Target, an ArsR/SmtB family metalloregulator transcription factor from Nitrincola: MDAVVFFKCLSDSTRLRIINLLQQRGELCVCELMTALQESQPKVSRHLAQLRNCGLLKDQRRGQWVYYRINPALPAWTADVLNASCQGESQQLASDQQNLLNQQSTDPCGQPDTL

Starting design, a 94-residue minibinder: NKDEKIAEKVVKLTKETLKEEGKETKEDLEDIEFMGENLDSFIKTGDKKYLRLIKHYMFVLMGDNLKLFKKVLELMKQSPKFKKFAEYVEEYLN

Predicted complex (target, then binder):
């Protein structure tokens, strides 16, 4: 992973929030990210595509949902950067995680938002 | 079946366009395949849960390619099963 590519991919507030959430939580589906970020599926999906295309994320299909995690093949130095990002953005990360906790749905990924 | 033929055209158009633009990574081809599987599953079952994955991959594959996105939506509008979905997704285009 080229370091310039890595930092360029993180130079967006929404992409940074996604990365910090995944660093803390390990793995989240698209609808959980929508809930945490309070953003629409089109916007979240575009950011996830950008993060995957730059090599930061891996996705896995599980049933009718796609789950995302930080790419386990990233160089070891990236882990320190991501930990520092979570610490430096701790207020936003806490707020985003609170949005997940406030949703009491037992299946946050089971409710379709289309016709 | 018209719905199936339209789904095949959507997959073919997306694949050909990404190839012409040099966006034919292994991940892109897998996403197109998954989109196609969900198109087929919705046709067979009518279960709206498949529409959510179709929508996700449409934005992943064509969200930055408005010309392709509009062509795909026009194809989907020709399908009775996809027309309402295509109109809904069209509202999200920039």

The site on the target combines a helical stretch from Gln41 to Asn53, strands carrying Asp59, Arg61, Val66 and Tyr68, and a tail ending at Leu115. The starting binder meets it mainly with helix 3, while helix 2 supplies acidic partners for target arginines and helix 5 touches target Pro42. Every structure and outcome here is a computed prediction, with no experimental measurement behind it.

Substitutions are always in the binder. Each mutant is built from, and compared with, the best design so far, called the parent sequence.

## Mutant 1

Does combining p.Lys48Val, p.Lys55Phe and p.Gly63Pro compromise binding? Yes, predicted binding is compromised. In the parent's helix 3, Lys48 rests against target Leu115, and Lys55 hydrogen-bonds to target Gln41 and pairs with target Asp113. Binder Gly63, in a loop, grazes target Arg46. The mutant cannot be placed reliably on the target, so the effect of replacing the lysines cannot be separated from that of stiffening the loop.

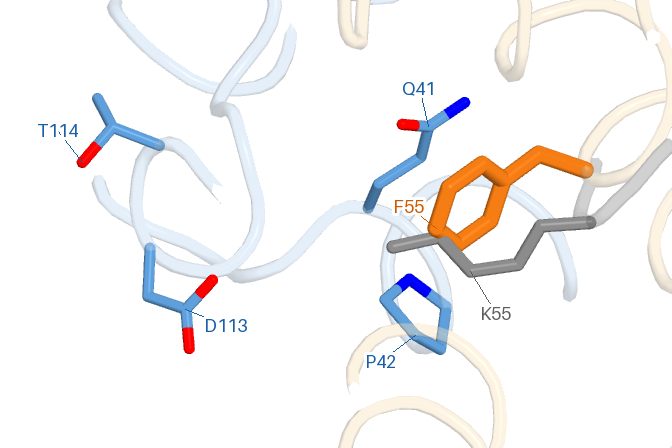
Substitution p.Lys55Phe near target Gln41 and Asp113, with the old side chain gray, the new one orange and target residues blue. Each close-up shows one of several predicted models, with close polar atoms joined by dashes; the text follows the consensus of the predictions, so the two can differ.

## Mutant 2

Is the mutant with p.Leu53Gly, p.Lys55Arg and p.His56Phe a stronger binder than the parent sequence? No, it is predicted to be weaker, and its position on the target is uncertain. Binder Leu53 normally lies against target Gln64 and Trp65, while His56 hydrogen-bonds to target Ser45 and Tyr68. Glycine tends to destabilize helices, and phenylalanine cannot make histidine's hydrogen bonds, so either may contribute.

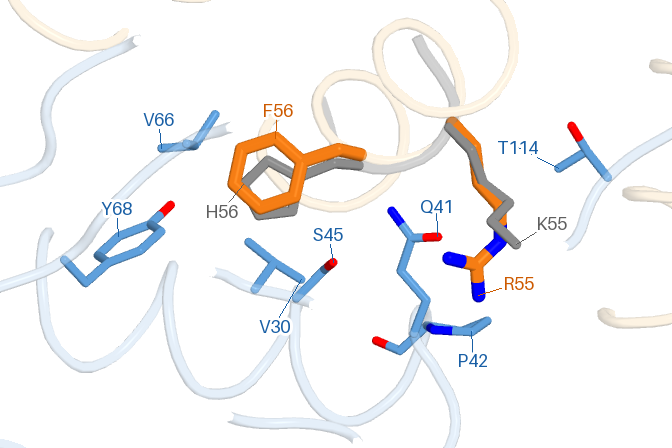
Substitutions p.His56Phe and p.Lys55Arg, overlaid on the parent's pose, near target Gln41, Ser45 and Tyr68.

## Mutant 3

Are p.Arg52Lys, p.His56Trp and p.Tyr57Ile together an upgrade or a downgrade for binding? A predicted downgrade, with no dependable model of the complex. In the parent, binder Arg52 leans on target Trp65 and Pro112, and Tyr57 on target Val66. Tryptophan may be too large for the histidine's place beside target Ser45 and Tyr68, though the other substitutions could also matter.

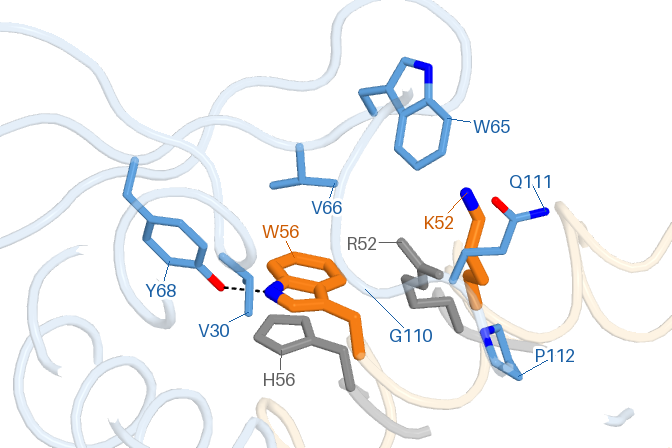
Substitutions p.His56Trp and p.Arg52Lys near target Trp65, Tyr68 and Pro112.

## Mutant 4

If p.Asn38Asp and p.Tyr57Lys are made, does binding suffer? No, it is expected to hold about steady. Binder position 38, in helix 2, goes from brushing target Arg61 to forming a salt bridge with it. Position 57 trades packing against target Val66 for a salt bridge with target Asp59, but brings a positive charge near target Arg52. Gains and costs may cancel, and the parent sequence stays.

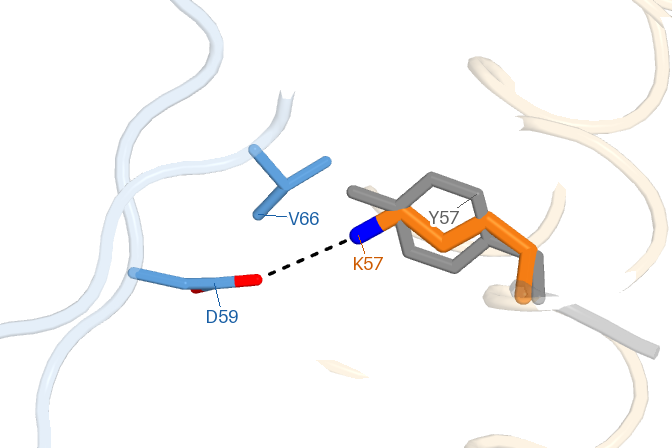
Substitution p.Tyr57Lys near target Asp59 and Val66.

## Mutant 5

Is the mutant with p.Leu53His and p.Phe59Met a weaker or stronger partner for the target? Weaker, the prediction suggests. Both positions lie in helix 3, where Leu53 meets target Gln64 and Trp65, and Phe59 meets target Pro42. A more polar histidine and a more flexible methionine may pack less well there, but no trustworthy bound arrangement emerges to confirm this.

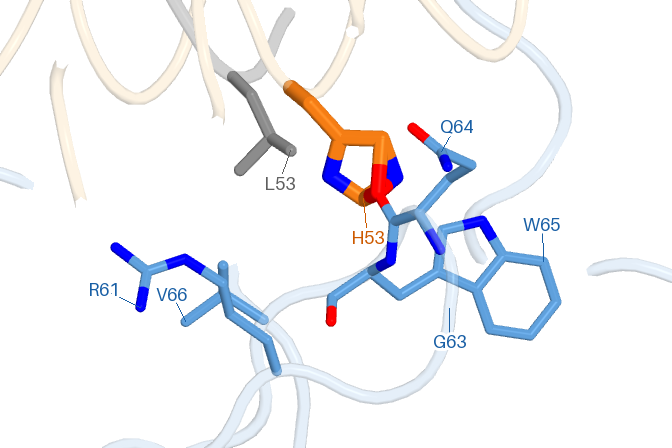
Substitution p.Leu53His near target Gln64 and Trp65.

## Mutant 6

Does pairing p.Lys48Val with p.His56Asp compromise binding? Yes, modelled binding is compromised, and the binder's placement is unclear. Valine has less reach than the lysine that touches target Leu115. Aspartate puts a negative charge where a ring fits against target Ser45 and Tyr68. Both positions have changed in earlier setbacks, but never alone, so both remain suspects.

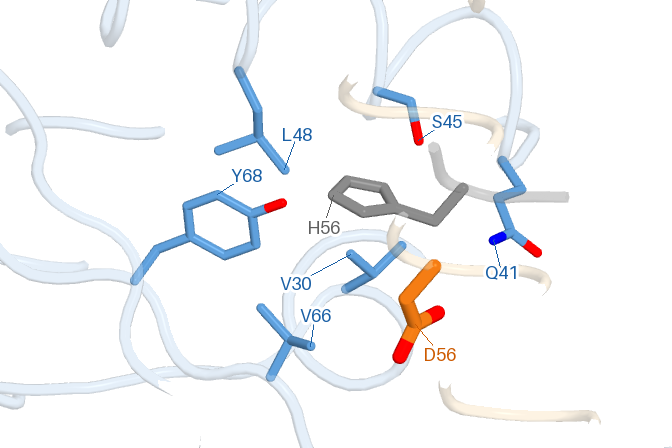
Substitution p.His56Asp near target Ser45, Leu48 and Tyr68.

## Mutant 7

Do p.Asp28Lys and p.Lys67Glu give a stronger binder than the parent sequence? Yes, it is computed to be stronger, and both are carried forward. In helix 2, Asp28 only grazes target Arg52, and Lys28 grazes target Arg52 and Asn53. Position 67, in helix 4, makes no lasting contact either way, so direct contacts explain little. Elsewhere, binder Glu27, Leu51 and Phe59 gain packing against target Arg52, Leu115 and Arg46 respectively, while Leu53 leaves target Trp65.

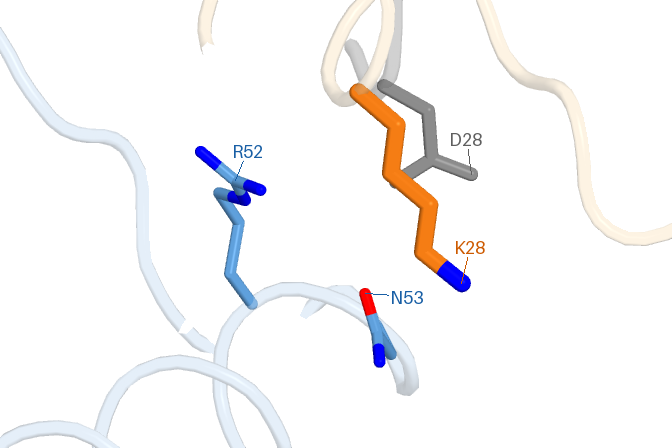
Substitution p.Asp28Lys near target Arg52 and Asn53.

## Mutant 8

For binding, is p.Arg52Lys with p.His56Phe an upgrade or a downgrade? A large predicted downgrade, leaving no credible docked structure. In this parent, binder Arg52 hydrogen-bonds to the backbone of target Cys109 and Gln111. Binder His56 touches target Val30 and bonds to target Ser45 and Tyr68. Lysine keeps the charge and phenylalanine keeps a ring, yet neither reproduces the original hydrogen-bonding group, which may explain the loss.

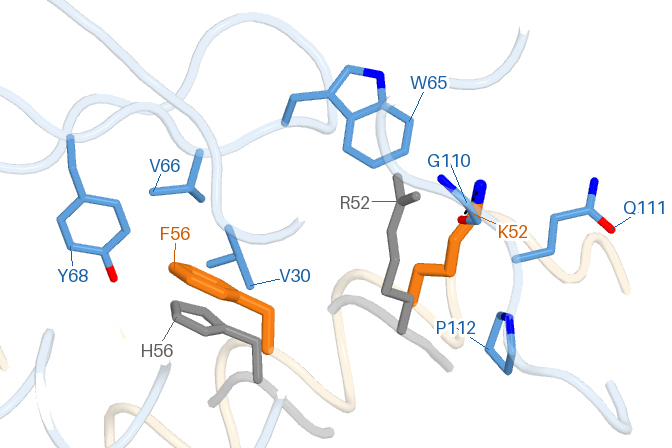
Substitutions p.Arg52Lys and p.His56Phe near target Val30, Tyr68 and Gln111.

## Mutant 9

If p.Lys55Pro and p.Tyr92Phe are introduced, does binding suffer? No, it holds roughly steady in the prediction, and neither is kept. Binder Pro55 gives up lysine's links to target Gln41 and Asp113, merely skimming target Pro42 and Ser45. In helix 5, Phe92 extends tyrosine's contact with target Pro42 to Ser40 and Lys43, and its backbone bonds to target Arg46. Binder His56 swaps its hydrogen bond to target Ser45 for one to Asp59. The lysine's contacts seem dispensable, or else compensated.

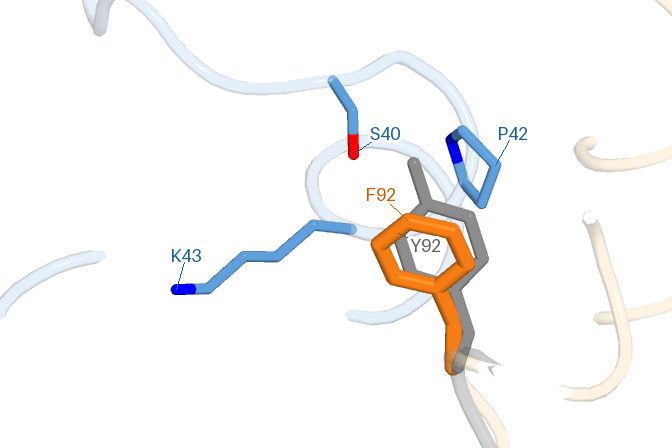
Substitution p.Tyr92Phe near target Ser40, Pro42 and Lys43, with the parent overlaid on the mutant's pose.

## Mutant 10

Do p.Ile6Val, p.Lys55Met and p.Tyr57Arg make a weaker or stronger partner? Stronger, it appears from the modelling, and all three enter the parent sequence. Binder Met55 replaces lysine's polar links with packing against target Gln41, Pro42 and Leu115, a plausible use for a flexible hydrophobic chain. Binder Arg57 gives up target Val66 for a salt bridge with target Asp59, despite nearby target Arg52. Position 6, in helix 1, stays out of the interface. Binder Lys28 also gains a hydrogen bond to target Asn53, and Phe34 reaches target Val66. No single substitution can claim the credit.

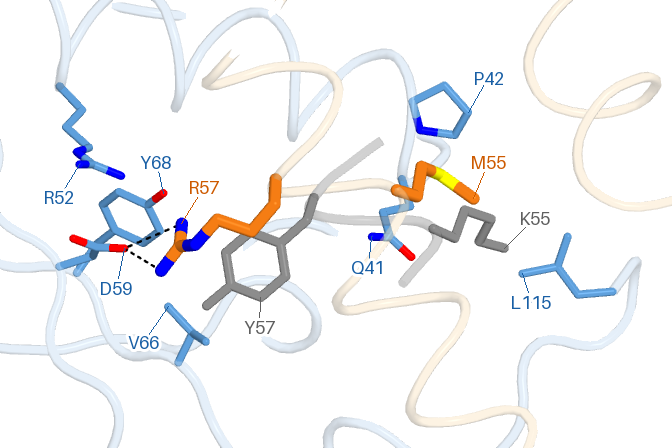
Substitutions p.Lys55Met and p.Tyr57Arg near target Gln41, Pro42, Asp59 and Leu115.

## Mutant 11

Does adding p.Phe34Ala and p.Asn38Asp compromise binding? It doesn't; predicted binding strengthens greatly, and both are carried forward. In helix 2, Phe34 lies against target Arg61 and Val66, whereas Ala34 has no steady contact. Position 38, unengaged in the parent, now forms a salt bridge with target Arg61. That bridge brings no net gain in mutant 4, so context seems to matter: perhaps removing the bulky ring lets the charges pair more favorably.

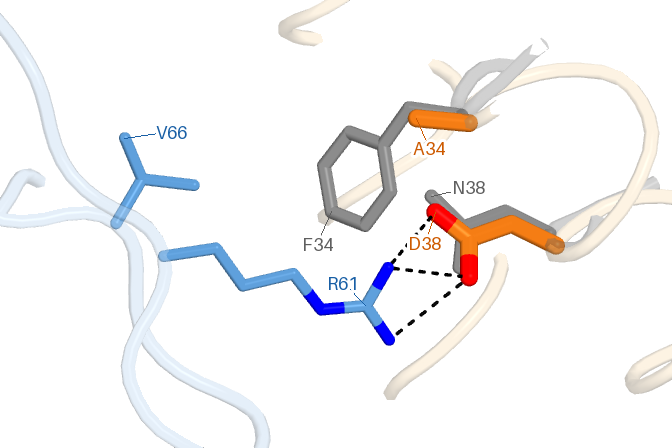
Substitutions p.Phe34Ala and p.Asn38Asp near target Arg61 and Val66.

## Mutant 12

Is the mutant with p.Leu51Glu, p.Arg57Phe and p.Tyr92Phe a stronger binder than the parent sequence? No, it is predicted to be far weaker. Binder Glu51 loses leucine's hydrophobic contact with target Leu115, and Lys48 also lets go of the target's tail. Binder Phe57 forfeits the salt bridge with target Asp59. Binder Phe92 keeps target Ser40 and Pro42 but loses Lys43. Since mutant 9 tolerates Phe92, the other two substitutions are likelier causes.

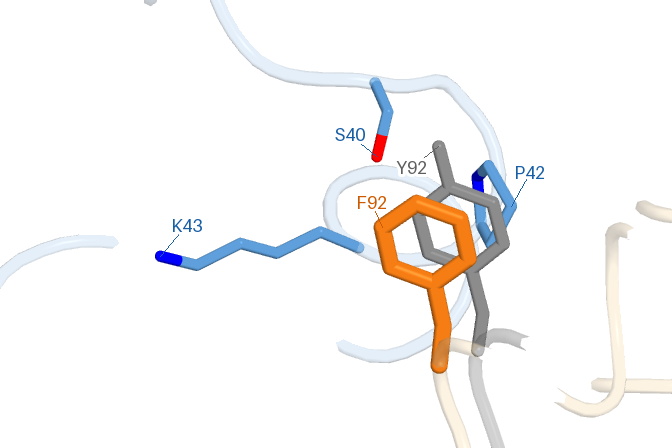
Substitution p.Tyr92Phe near target Ser40, Pro42 and Lys43.

## Mutant 13

Is p.Glu27Arg with p.Lys28Met an upgrade or a downgrade? A downgrade in computed binding. In helix 2, Glu27 forms a salt bridge with target Arg52. Arginine pairs with target Asp59 instead, but sits close to the target's positive Arg52 and Lys58. Binder Met28 cannot keep lysine's hydrogen bond to target Asn53. Repulsion and lost polar links probably outweigh the new pairing.

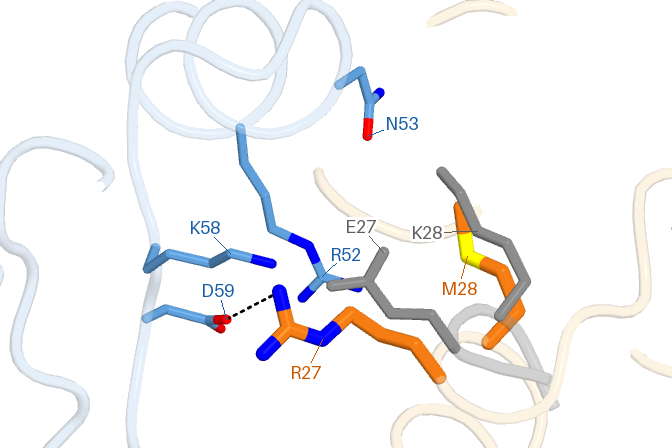
Substitutions p.Glu27Arg and p.Lys28Met near target Arg52, Asn53, Lys58 and Asp59.

## Mutant 14

If p.Lys28Arg and p.Arg52Tyr are made, does binding suffer? Yes, it is expected to. Binder Arg28 keeps the hydrogen bond to target Asn53 but brings its charge near target Arg52. Binder Tyr52 preserves the backbone bond to target Gln41, loses target Cys109, and adds packing against target Gln41 and Leu115 and a bond to the backbone of target Pro112. Repulsion may contribute, but these contacts do not clearly explain the result.

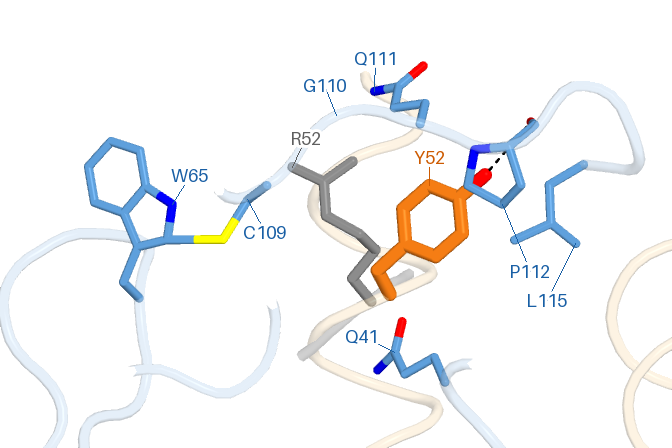
Substitution p.Arg52Tyr near target Gln41, Cys109, Pro112 and Leu115.

## Mutant 15

Is the mutant with p.Leu53Met and p.Lys84Asp a weaker or stronger partner? Weaker, by prediction. Binder Leu53 touches only target Gln64, while methionine also reaches target Arg61, Trp65 and Val66. In helix 5, however, Asp84 loses lysine's faint contact with target Thr114. Binder Tyr88 also leaves that threonine, and Lys48 leaves target Gln111. A looser hold on the tail may outweigh the extra packing.

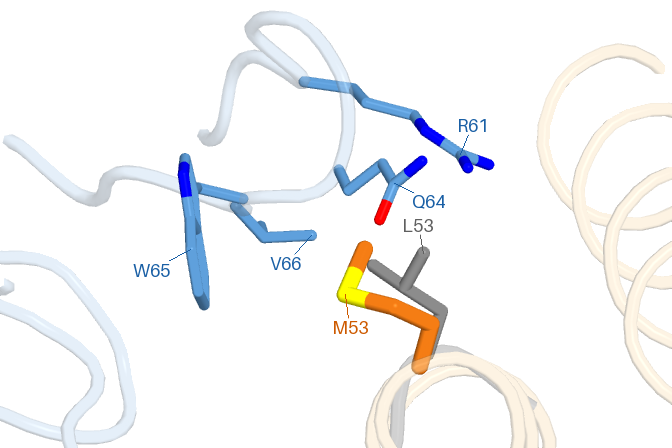
Substitution p.Leu53Met near target Arg61, Gln64, Trp65 and Val66.

## Mutant 16

Do p.Glu27Asp, p.Phe85Leu and p.Tyr92Phe compromise binding? No, predicted binding is about the same, and the parent sequence stays. The binder's shorter Asp27 loses the salt bridge with target Arg52 but also withdraws from the like charge of target Asp59, possibly an even trade. In helix 5, Leu85 still meets target Leu115, and Phe92 still covers target Ser40, Pro42 and Lys43.

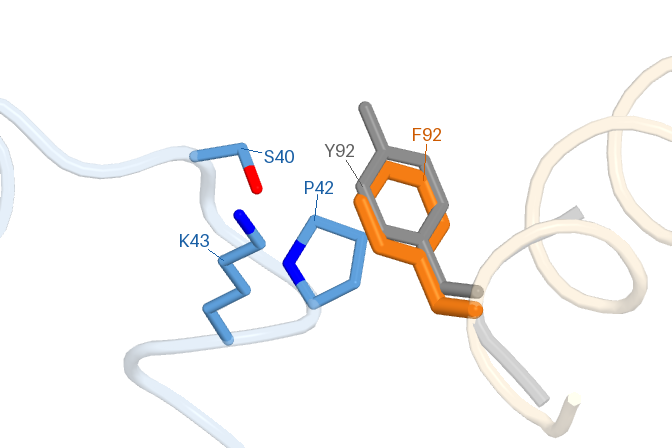
Substitution p.Tyr92Phe beside target Ser40, Pro42 and Lys43.

## What the predictions favor

The best design overall is mutant 11: NKDEKVAEKVVKLTKETLKEEGKETKEKLEDIEAMGEDLDSFIKTGDKKYLRLIMHRMFVLMGDNLELFKKVLELMKQSPKFKKFAEYVEEYLN

It carries p.Ile6Val, p.Asp28Lys, p.Phe34Ala, p.Asn38Asp, p.Lys55Met, p.Tyr57Arg and p.Lys67Glu. Its interface is modelled with confidence, and it is predicted to bind far better than the starting design.

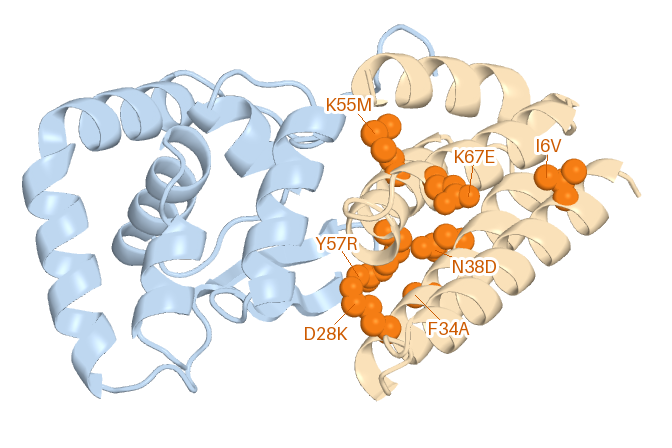
The final complex, with the target pale blue, the binder pale orange and side chains that differ from the start as orange spheres.

Because substitutions always come in groups here, preferences at single positions are inferences. The predictions favor an interface carried by binder helix 3, with His56 both packing and hydrogen-bonding at target Ser45 and Tyr68. Around it they favor hydrophobic Met55, Phe59 and Val60 against the target's helix, Leu53 against target Gln64, and a positive side chain at 57 facing target Asp59. Binder Lys48, Leu51 and Arg52 hold the target's tail.

In helix 2, the favored pattern is acidic residues at 27 and 31 near target Arg52, lysine at 28 for target Asn53, and a small residue at 34 together with aspartate at 38 for target Arg61. Helix 5 adds Tyr88 against the tail, and appears to accept phenylalanine or leucine at 85 and tyrosine or phenylalanine at 92.

The predictions argue against replacing binder Lys48, Arg52, Leu53 or His56, since every mutant that does so fares worse. They also disfavor combinations that put an acid at 51, put arginine at 27 or 28 beside target Arg52, or loosen the hold on the tail at several points, even when new contacts appear elsewhere.